# Redesigning a nanobody against a peptidase M15A domain

A glutamate projects from a helix of the target, its negative charge flanked by leucines and a methionine. It marks the site studied here, on a peptidase M15A C-terminal domain-containing protein from a marine sediment metagenome.

Target sequence: MTYLEFCLAIRELQMSARFSVTSWWRSPERNKKVGGVGNSWHLCGRGLDVIPDTDEDRAEILRLAPILDLEVINEGDHLHLEPKK

Starting nanobody: QVQLVESGGGLVQPGGSLRLSCAASGSSFNALVQGWYRQAPGKQRELVAHITLLGRLIYADSVKGRFTISRDNAKNTVYLQMNSLKPEDTAVYYCNEVRFRRYGGKLLSDDDYDSWGQGTQVTVSS

The two are predicted to dock like this:
């Protein structure tokens, strides 16, 4: 999945689910400061951390992301979205 | 309520081609993803190909380069062109339409989330 394809997948997701982005692009310095891994998807702009507005929006993200070729990782207080392998 | 009708399945020799069609009836103004799944006997249903609202194409690795999904919005029809067919492509092929839960800011009912066709058999003779 290219950077442009990732952006389109996120656009498709936001058409049906409401969420706020808490992290997207990270500089290498910022990534190190927040404990990110050296090959983080955030370093190339294909990692996105979001907070759903409601439980229904969370459920919609979980339902649609795999269908849109995205992987969802629950990181406790937010969801992490990245390209599906 | 959207109803999906598949056609174009059948018996074909290895290396042959088939074109599946999925005609949608009813409103699909909130269709997000349209595509095809397949299920062989004793196996789980698996993704074959999707076409998304914004025109992204998603294929299973096993069909890349052999299958092509396309859409004709004027006819409310999605196509799957299957080339270089193999015995392992033998399955029931299901048309699927996934709809977004919100339209115009309004949350839709759970029964309107997605639709499945009844399936069409594809058999590749060994």
């Amino acid at each position: 999945m290219t950077y442009l394809e990732f952006c389109l997948a996120i656009r498709e997701l936001q058409m049906s689910a409401r969420f706020s982005v808490t992290s997207w692009w990270r500089s290498p310095e910022r990534n190190k400061k927040v404990g990110g891994v050296g090959n983080s998807w955030h370093l190339c702009g294909r990692g996105l951390d979001v907070i759903p507005d409601t439980d229904e929006d969370r459920a919609e993200i979980l339902r649609l992301a795999p269908i849109l070729d995205l992987e969802v990782i629950n990181e406790g207080d937010h969801l992490h979205l990245e390209p599906k392998k | 309520q959207v109803q999906l009708v598949e056609s174009g399945g059948g018996l074909v020799q290895p290396g042959g081609s088939l074109r599946l069609s999925c005609a949608a009836s009813g409103s699909s103004f909130n269709a997000l993803v349209q595509g095809w799944y397949r299920q062989a006997p004793g196996k789980q249903r698996e993704l074959v190909a999707h076409i998304t609202l914004l025109g992204r194409l998603i294929y299973a690795d096993s069909v890349k380069g052999r299958f092509t999904i396309s859409r004709d919005n004027a006819k409310n029809t999605v196509y799957l062109q299957m080339n270089s067919l193999k015995p392992e492509d033998t399955a029931v092929y299901y048309c699927n339409e996934v709809r977004f839960r919100r339209y115009g800011g309004k949350l839709l009912s759970d029964d309107d989330y997605d639709s499945w066709g009844q399936g069409t058999q594809v058999t590749v003779s060994s």

Residues are numbered sequentially along each chain, without an antibody numbering scheme. That glutamate, Glu12, met the nanobody's CDR1 and CDR2 loops, while CDR3 lay along the target's Ser16, Glu60 and Arg63.

Nothing was measured in a laboratory: structures were predicted, and outcomes were judged by a computed interface score. Each candidate was built from the best design so far and compared with it, and its mutations were kept only if it scored higher.

## 1. L53H/R56G/R99D

In CDR2, Leu53 rested on the target's Met15. Arg56 formed a salt bridge with the target's Glu12, hydrogen-bonded to its Leu68 backbone and lay against Glu5, Leu8 and Ala9. In CDR3, the backbone of Arg99 bonded to the target's Arg63.

Predicted binding was far weaker, and no reliable pose emerged. Glycine has no side chain to replace the arginine's contacts, a plausible cause, although either accompanying mutation could have contributed.

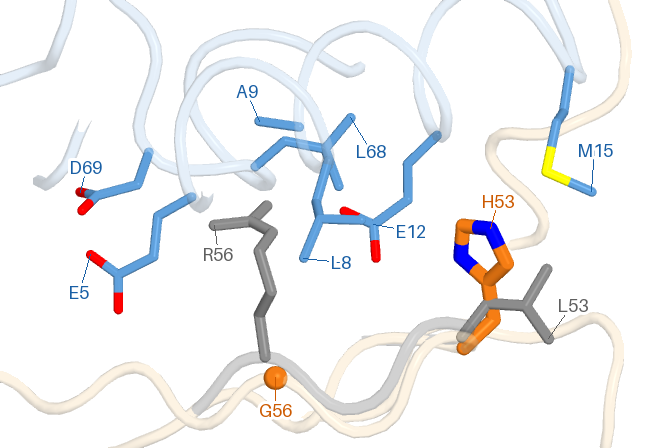
R56G and L53H are overlaid on the earlier pose near target Glu12, Met15 and Leu68, with old side chains gray, new ones orange and target residues blue. In every panel, a dashed line is a polar contact in that particular model; the discussion ignores those that don't recur across predictions.

## 2. L53I/R101P

Leu53, the partner of the target's Met15, became its isomer. Arg101 in CDR3 had leaned on the target's Glu60 and made backbone hydrogen bonds to Glu60 and Ser16.

This candidate was far inferior by the score and could not be placed confidently. Proline lacks both a positive charge and a backbone NH, so it may have fitted poorly beside Glu60.

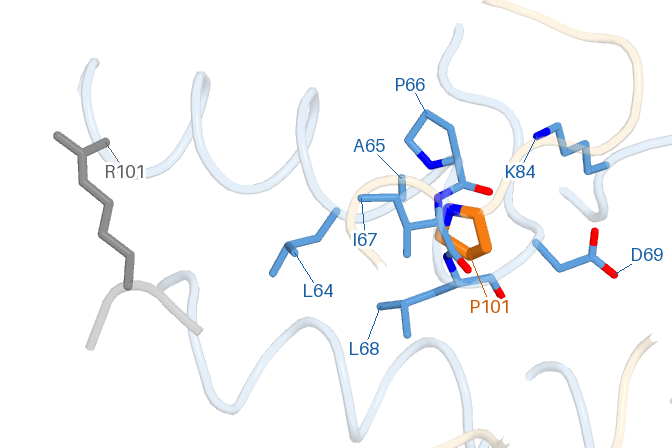
R101P is overlaid on the earlier pose, with target Leu64, Ile67 and Leu68.

## 3. L53F/R56K

An aromatic ring replaced the leucine against the target's Met15, and lysine replaced the arginine that bridged its Glu12 and Leu68.

The result was expected to be a much weaker binder, with an uncertain pose. Lysine keeps the charge but lacks arginine's broad hydrogen-bonding head, which may be needed to reach both partners. Crowding by Phe53 was another possibility.

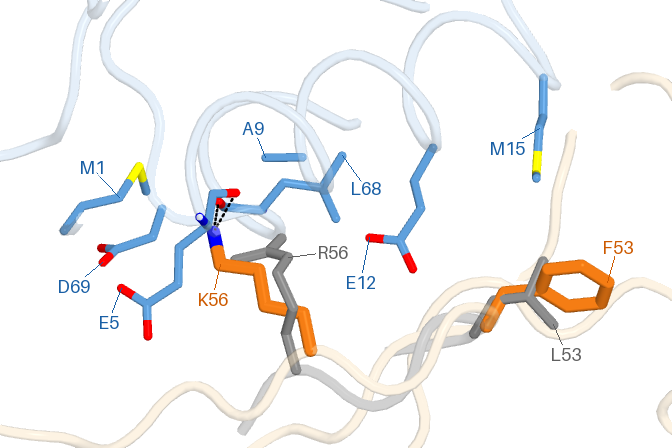
R56K and L53F are shown with target Glu12, Met15 and Leu68.

## 4. R56F/I58E

Both mutations fell in CDR2, where Arg56 paired with the target's Glu12 and Ile58 packed against its Leu68 and Asp69.

Predicted binding fell sharply, leaving no dependable pose. Removing a positive charge and adding a negative one probably suited this acidic patch badly.

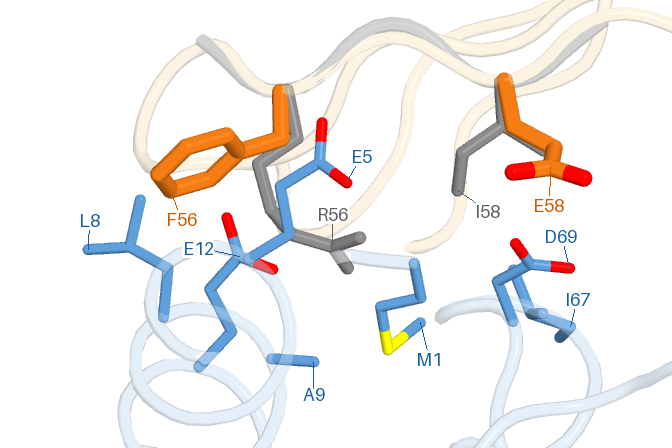
R56F and I58E are overlaid on the earlier pose near target Glu12, Ile67 and Asp69.

## 5. R56Y/V98P

Tyrosine took the place of the salt-bridging Arg56, and proline that of Val98, a CDR3 residue touching the target's Ile67.

By the score the pair was far inferior, and its placement was unresolved. Tyrosine cannot balance the charge of Glu12, and proline may have distorted the base of CDR3.

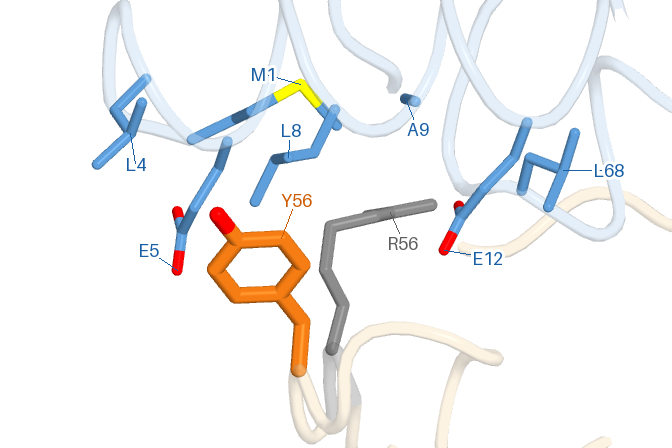
R56Y is overlaid on the earlier pose near target Leu8, Glu12 and Leu68.

## 6. L54I/R56L

Leu54 had covered the target's Leu8, Arg11 and Glu12, bonding to Glu12 through its backbone. Arg56 engaged the same glutamate with its side chain.

Predicted binding was weaker, and the pose was again doubtful. Leucine might imitate the arginine's nonpolar stem, but it offers nothing to a carboxylate. The effect of Ile54 could not be separated.

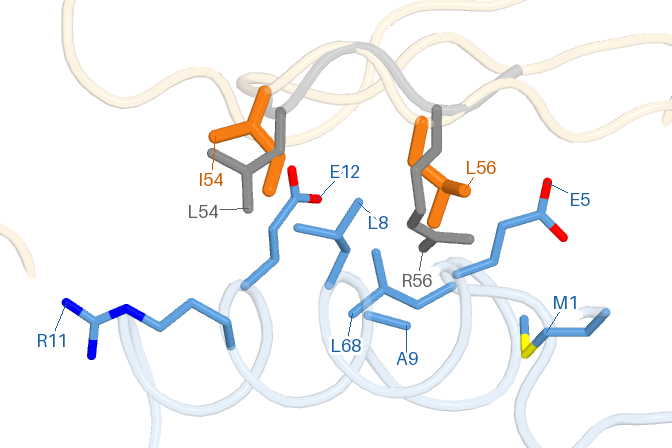
R56L and L54I are shown with target Leu8, Arg11 and Glu12.

## 7. L32H/R101Y

Leu32 of CDR1 nestled among the target's Glu12, Leu64 and Leu68, while Arg101 lay against its Glu60.

The candidate was expected to be a far weaker binder and had no convincing pose. A polar histidine was probably a poor match for the two leucines, and tyrosine removed a positive charge beside Glu60.

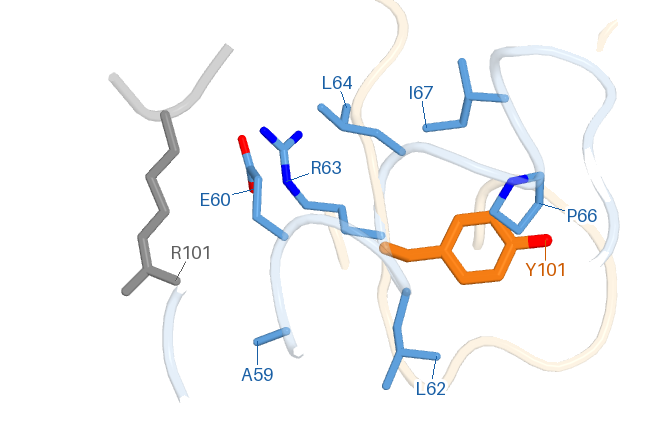
R101Y is overlaid on the earlier pose near target Glu60, Arg63 and Leu64.

## 8. L54R/R101H/Y113Q

These mutations altered the contacts of Leu54 with the target's Leu8, Arg11 and Glu12, of Arg101 with its Glu60, and of Tyr113 in CDR3 with its Arg63.

Predicted binding was much weaker. Without a trustworthy pose the cause remained open, but Arg54 could have been repelled by the target's Arg11, and the long positive side chain at 101 was again missing.

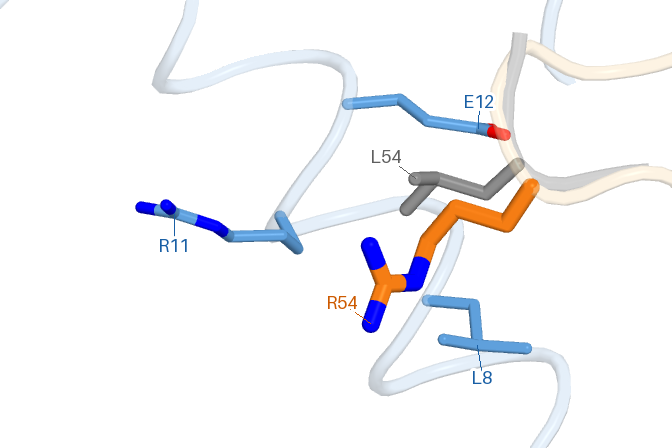
L54R is overlaid on the earlier pose beside target Leu8, Arg11 and Glu12.

## 9. H50F/R56Y

His50 in CDR2 only grazed the target's Ile67, whereas Arg56 reached from its Glu12 to its Leu68.

This combination proved far inferior by the score, with no settled pose. Tyr56 had now fared poorly with two different partners, which suggested, without isolating it, that losing the arginine was responsible.

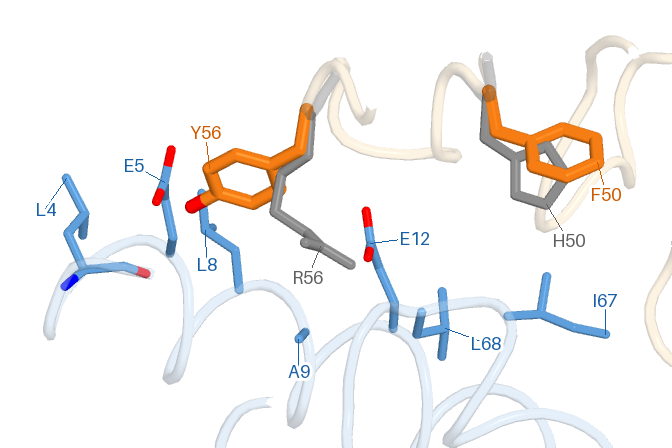
R56Y and H50F are overlaid on the earlier pose near target Glu12, Ile67 and Leu68.

## 10. L53I/F100P

Leu53 lay on the target's Met15, and Phe100 of CDR3 on its Ser16.

Predicted binding was stronger, and this became the best design so far. Ile53 and Pro100 kept the same partners. The binder's Leu32 gained contact with Met15 and its Arg56 packed against Glu12, although Leu54 lost its backbone bond and Arg102 left Ser16.

Proline may have stiffened CDR3 in a useful shape, but neither mutation was tested alone. Since Ile53 was tolerated here, R101P became the likelier cause of the loss in candidate 2.

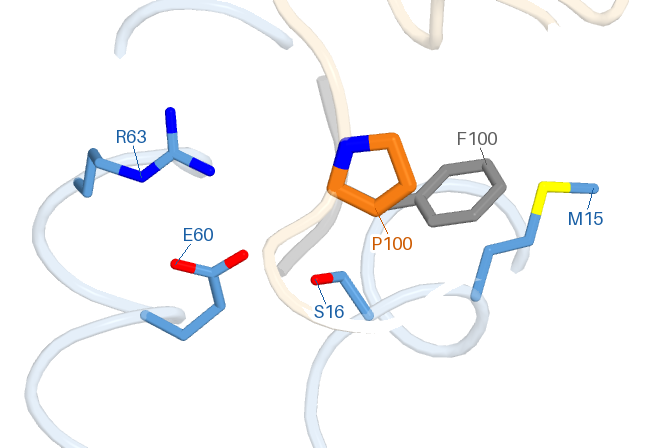
F100P is shown with target Met15, Ser16, Glu60 and Arg63.

## 11. L54S/R56H

Leu54 now touched the target's Arg11 and Glu12, and Arg56 still held its salt bridge and its bond to the Leu68 backbone.

The candidate was expected to be a much weaker binder. Ser54 hydrogen-bonded to Glu12 through both backbone and side chain, but His56 touched only the target's Glu5. Neutral hydrogen bonds apparently could not make up for the lost salt bridge and packing.

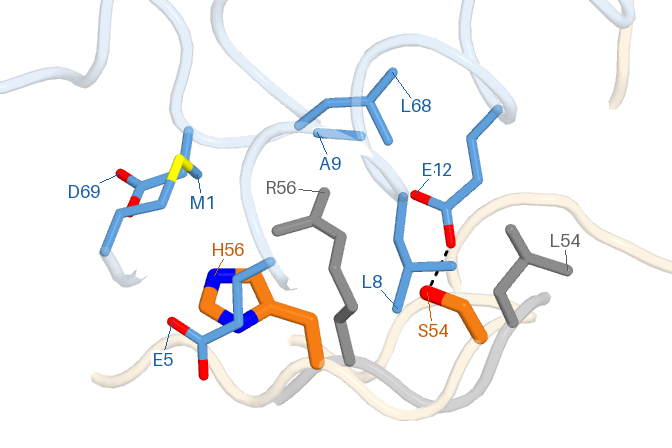
R56H and L54S are shown with target Glu5, Glu12 and Leu68.

## 12. L32Y/I53L

Leu32 sat among the target's Glu12, Met15, Leu64 and Leu68. Ile53, also against Met15, reverted to leucine.

By the score this design was inferior. Tyr32 hydrogen-bonded to the backbone of the target's Glu12 and Leu13 and touched Ser16 instead of Met15. Leu53 stayed on Met15 and Leu54 regained its backbone bond, but Arg56 lost its packing against Glu12. The larger ring may have displaced CDR2, though the reversion could also have done so.

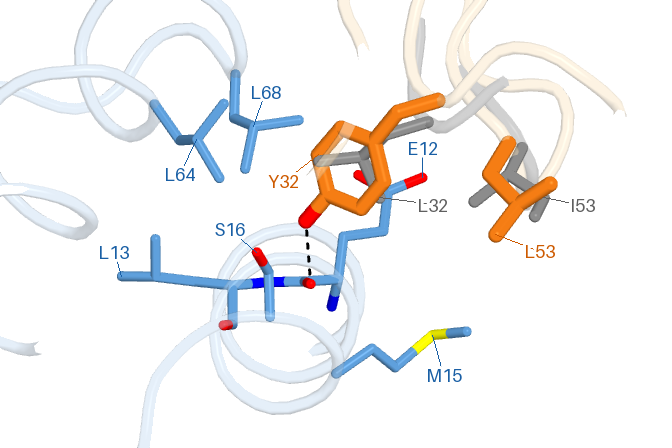
L32Y and I53L are shown with target Glu12, Leu13, Met15 and Leu64.

## 13. A31P/R102Y/D114Y

Ala31 in CDR1 had no lasting contact with the target. In CDR3, Arg102 sat near the like charge of the target's Arg18, and Asp114 just brushed its Arg63.

This candidate was expected to be a stronger binder, and all three mutations were carried forward. Tyr102 made a backbone hydrogen bond to the target's Ser16, Tyr114 packed against and bonded to Arg63, and Pro31 made no steady contact. Relief of the repulsion from Arg18 was a reasonable explanation, but the credit could not be divided.

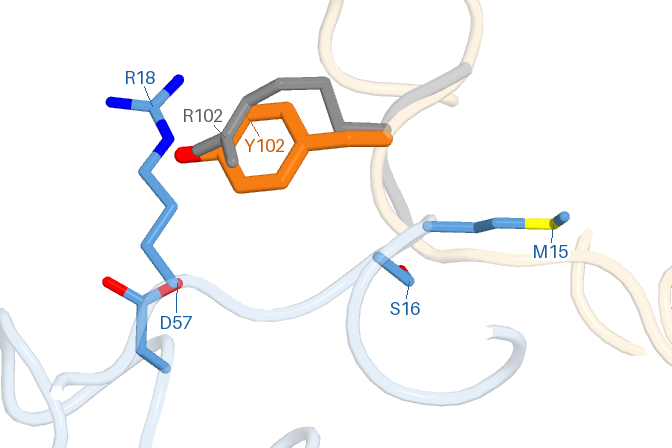
R102Y is shown with target Ser16, Arg18 and Asp57.

## 14. L32Y/Y113V/Y114D

Leu32 occupied its largely nonpolar niche by the target's Leu64 and Leu68. Tyr113 and Tyr114 both pressed against the target's Arg63, the latter adding a hydrogen bond.

Predicted binding was far weaker. Tyr32 again bonded to the target's backbone, and Arg56 again lost its packing on Glu12. Val113 scarcely reached Arg63, and Asp114 made no steady contact. The binder's Arg101 lost its contacts with the target's Ser16 and Glu56 and came near the like charge of Arg63. Removing both rings from Arg63 probably compounded a poor fit at position 32.

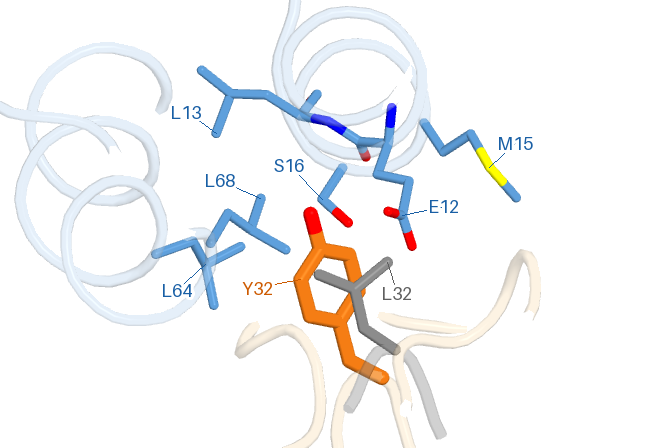
L32Y is shown with target Glu12, Leu13, Leu64 and Leu68.

## 15. L32P/V33F/R56I

In CDR1, Leu32 contacted the target's Glu12, Met15, Leu64 and Leu68, and Val33 its Ile67. Arg56 supplied the salt bridge from CDR2.

The triple mutant was far inferior by the score. Pro32 lost all steady contact, and Ile56 touched only the target's Leu8. Phe33 spread onto Leu68 and Ile53 gained a backbone bond to Glu12, but these additions were apparently small compensation.

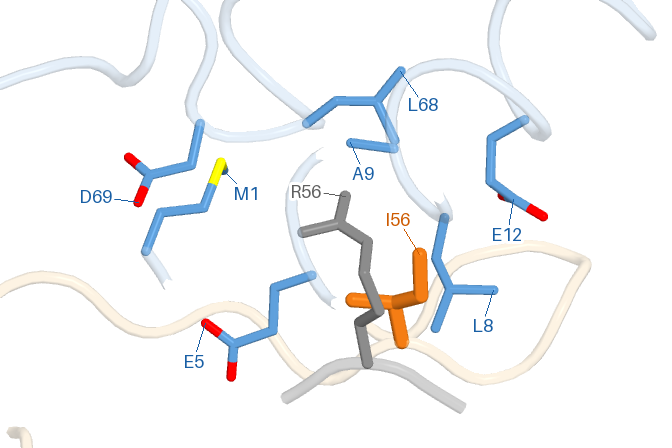
R56I is shown with target Leu8, Glu12 and Leu68.

## 16. H50N/Y114N

His50 by now hydrogen-bonded to the backbone of the target's Ile67, and Tyr114 both bonded to and packed against its Arg63.

Predicted binding was stronger, making this the best design so far. Yet Asn50 hardly reached Ile67, and Asn114 had no steady partner. Elsewhere, the binder's Tyr102 met the target's Glu56 and its Tyr103 gained Ser16 and Ala17, while Leu32 left Met15 and Arg101 left Ser16 and Glu56.

Contacts at the mutated positions did not explain the gain, which may have come from CDR3 settling differently. Tyr114 was evidently dispensable in this setting.

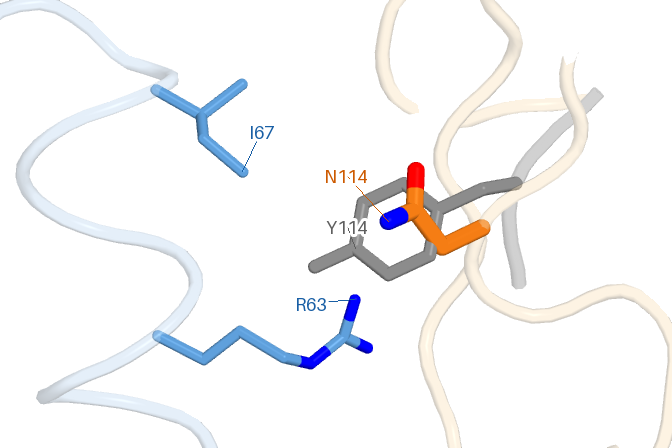
Y114N is shown with target Arg63 and Ile67.

## 17. Y103F/G104T

Tyr103 of CDR3 stretched across the target's Met15, Ser16, Ala17 and Arg18, and the backbone of Gly104 bonded to its Asp57.

The candidate was expected to be a weaker binder. Phe103 retained only Met15, Thr104 had no steady contact, and Tyr113 lost a backbone bond to the target's Arg63. The loop may have needed the tyrosine's hydroxyl, the glycine's flexibility, or both.

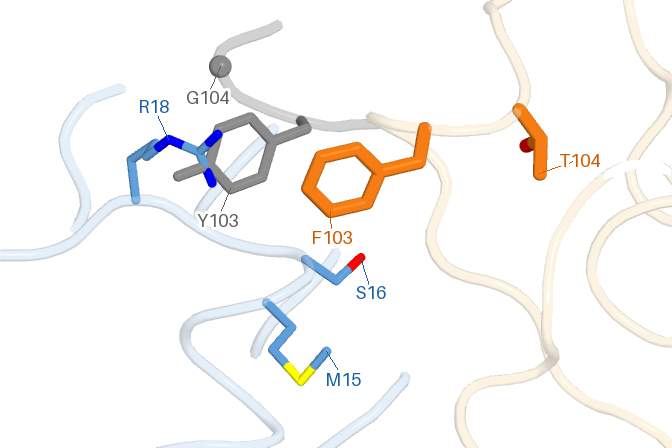
Y103F and G104T are shown near target Met15, Ser16 and Arg18, with the old binder overlaid on the new pose.

## The final design and the target's preferences

Candidate 16 was the best overall. It differed from the start by A31P/H50N/L53I/F100P/R102Y/D114N, was far superior to it by the score, and had a confidently predicted interface.

Final nanobody: QVQLVESGGGLVQPGGSLRLSCAASGSSFNPLVQGWYRQAPGKQRELVANITILGRLIYADSVKGRFTISRDNAKNTVYLQMNSLKPEDTAVYYCNEVRPRYYGGKLLSDDDYNSWGQGTQVTVSS

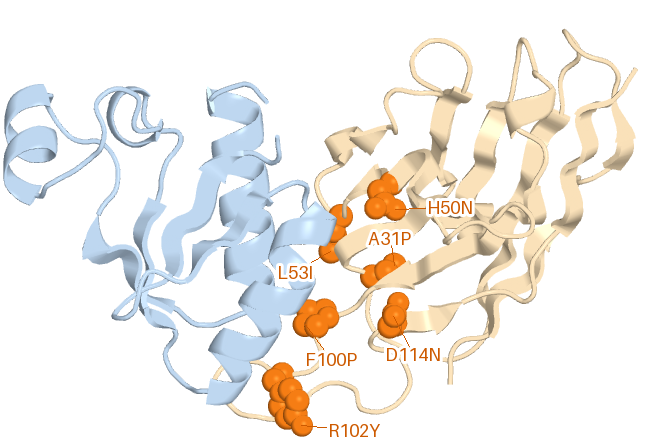
The whole final complex shows the target in pale blue and the binder in pale orange, with side chains that differ from the start as orange spheres.

The predictions most consistently favored arginine at binder position 56, linking the target's Glu12 to its Leu68 backbone, with the binder's Thr52 also bonding to Glu12. Every candidate that replaced this arginine was inferior, even with lysine, though each carried other mutations. Around it they favored aliphatic side chains: Leu32 against the target's Leu64 and Leu68, Val33 and Val98 on Ile67, Ile53 and Leu54 on Met15, and Ile58 on Leu68.

In CDR3, the favored arrangement had Pro100 on the target's Ser16, Arg101 bonded through its backbone to Glu60, and an uncharged Tyr102 in place of arginine. Tyr103 covered the target's Met15 through Arg18, flexible Gly104 and Gly105 offered backbone bonds to Asp57 and Thr54, and Tyr113 lay on Arg63.

The predictions argued against rings at binder position 32, replacement of Arg101 or Tyr113, and like charges near the target's Arg11, Arg18 or Asp69, although these inferences all came from combined mutations. Added hydrogen bonds did not ensure stronger predicted binding when they came at the expense of the salt bridge or the packing around it.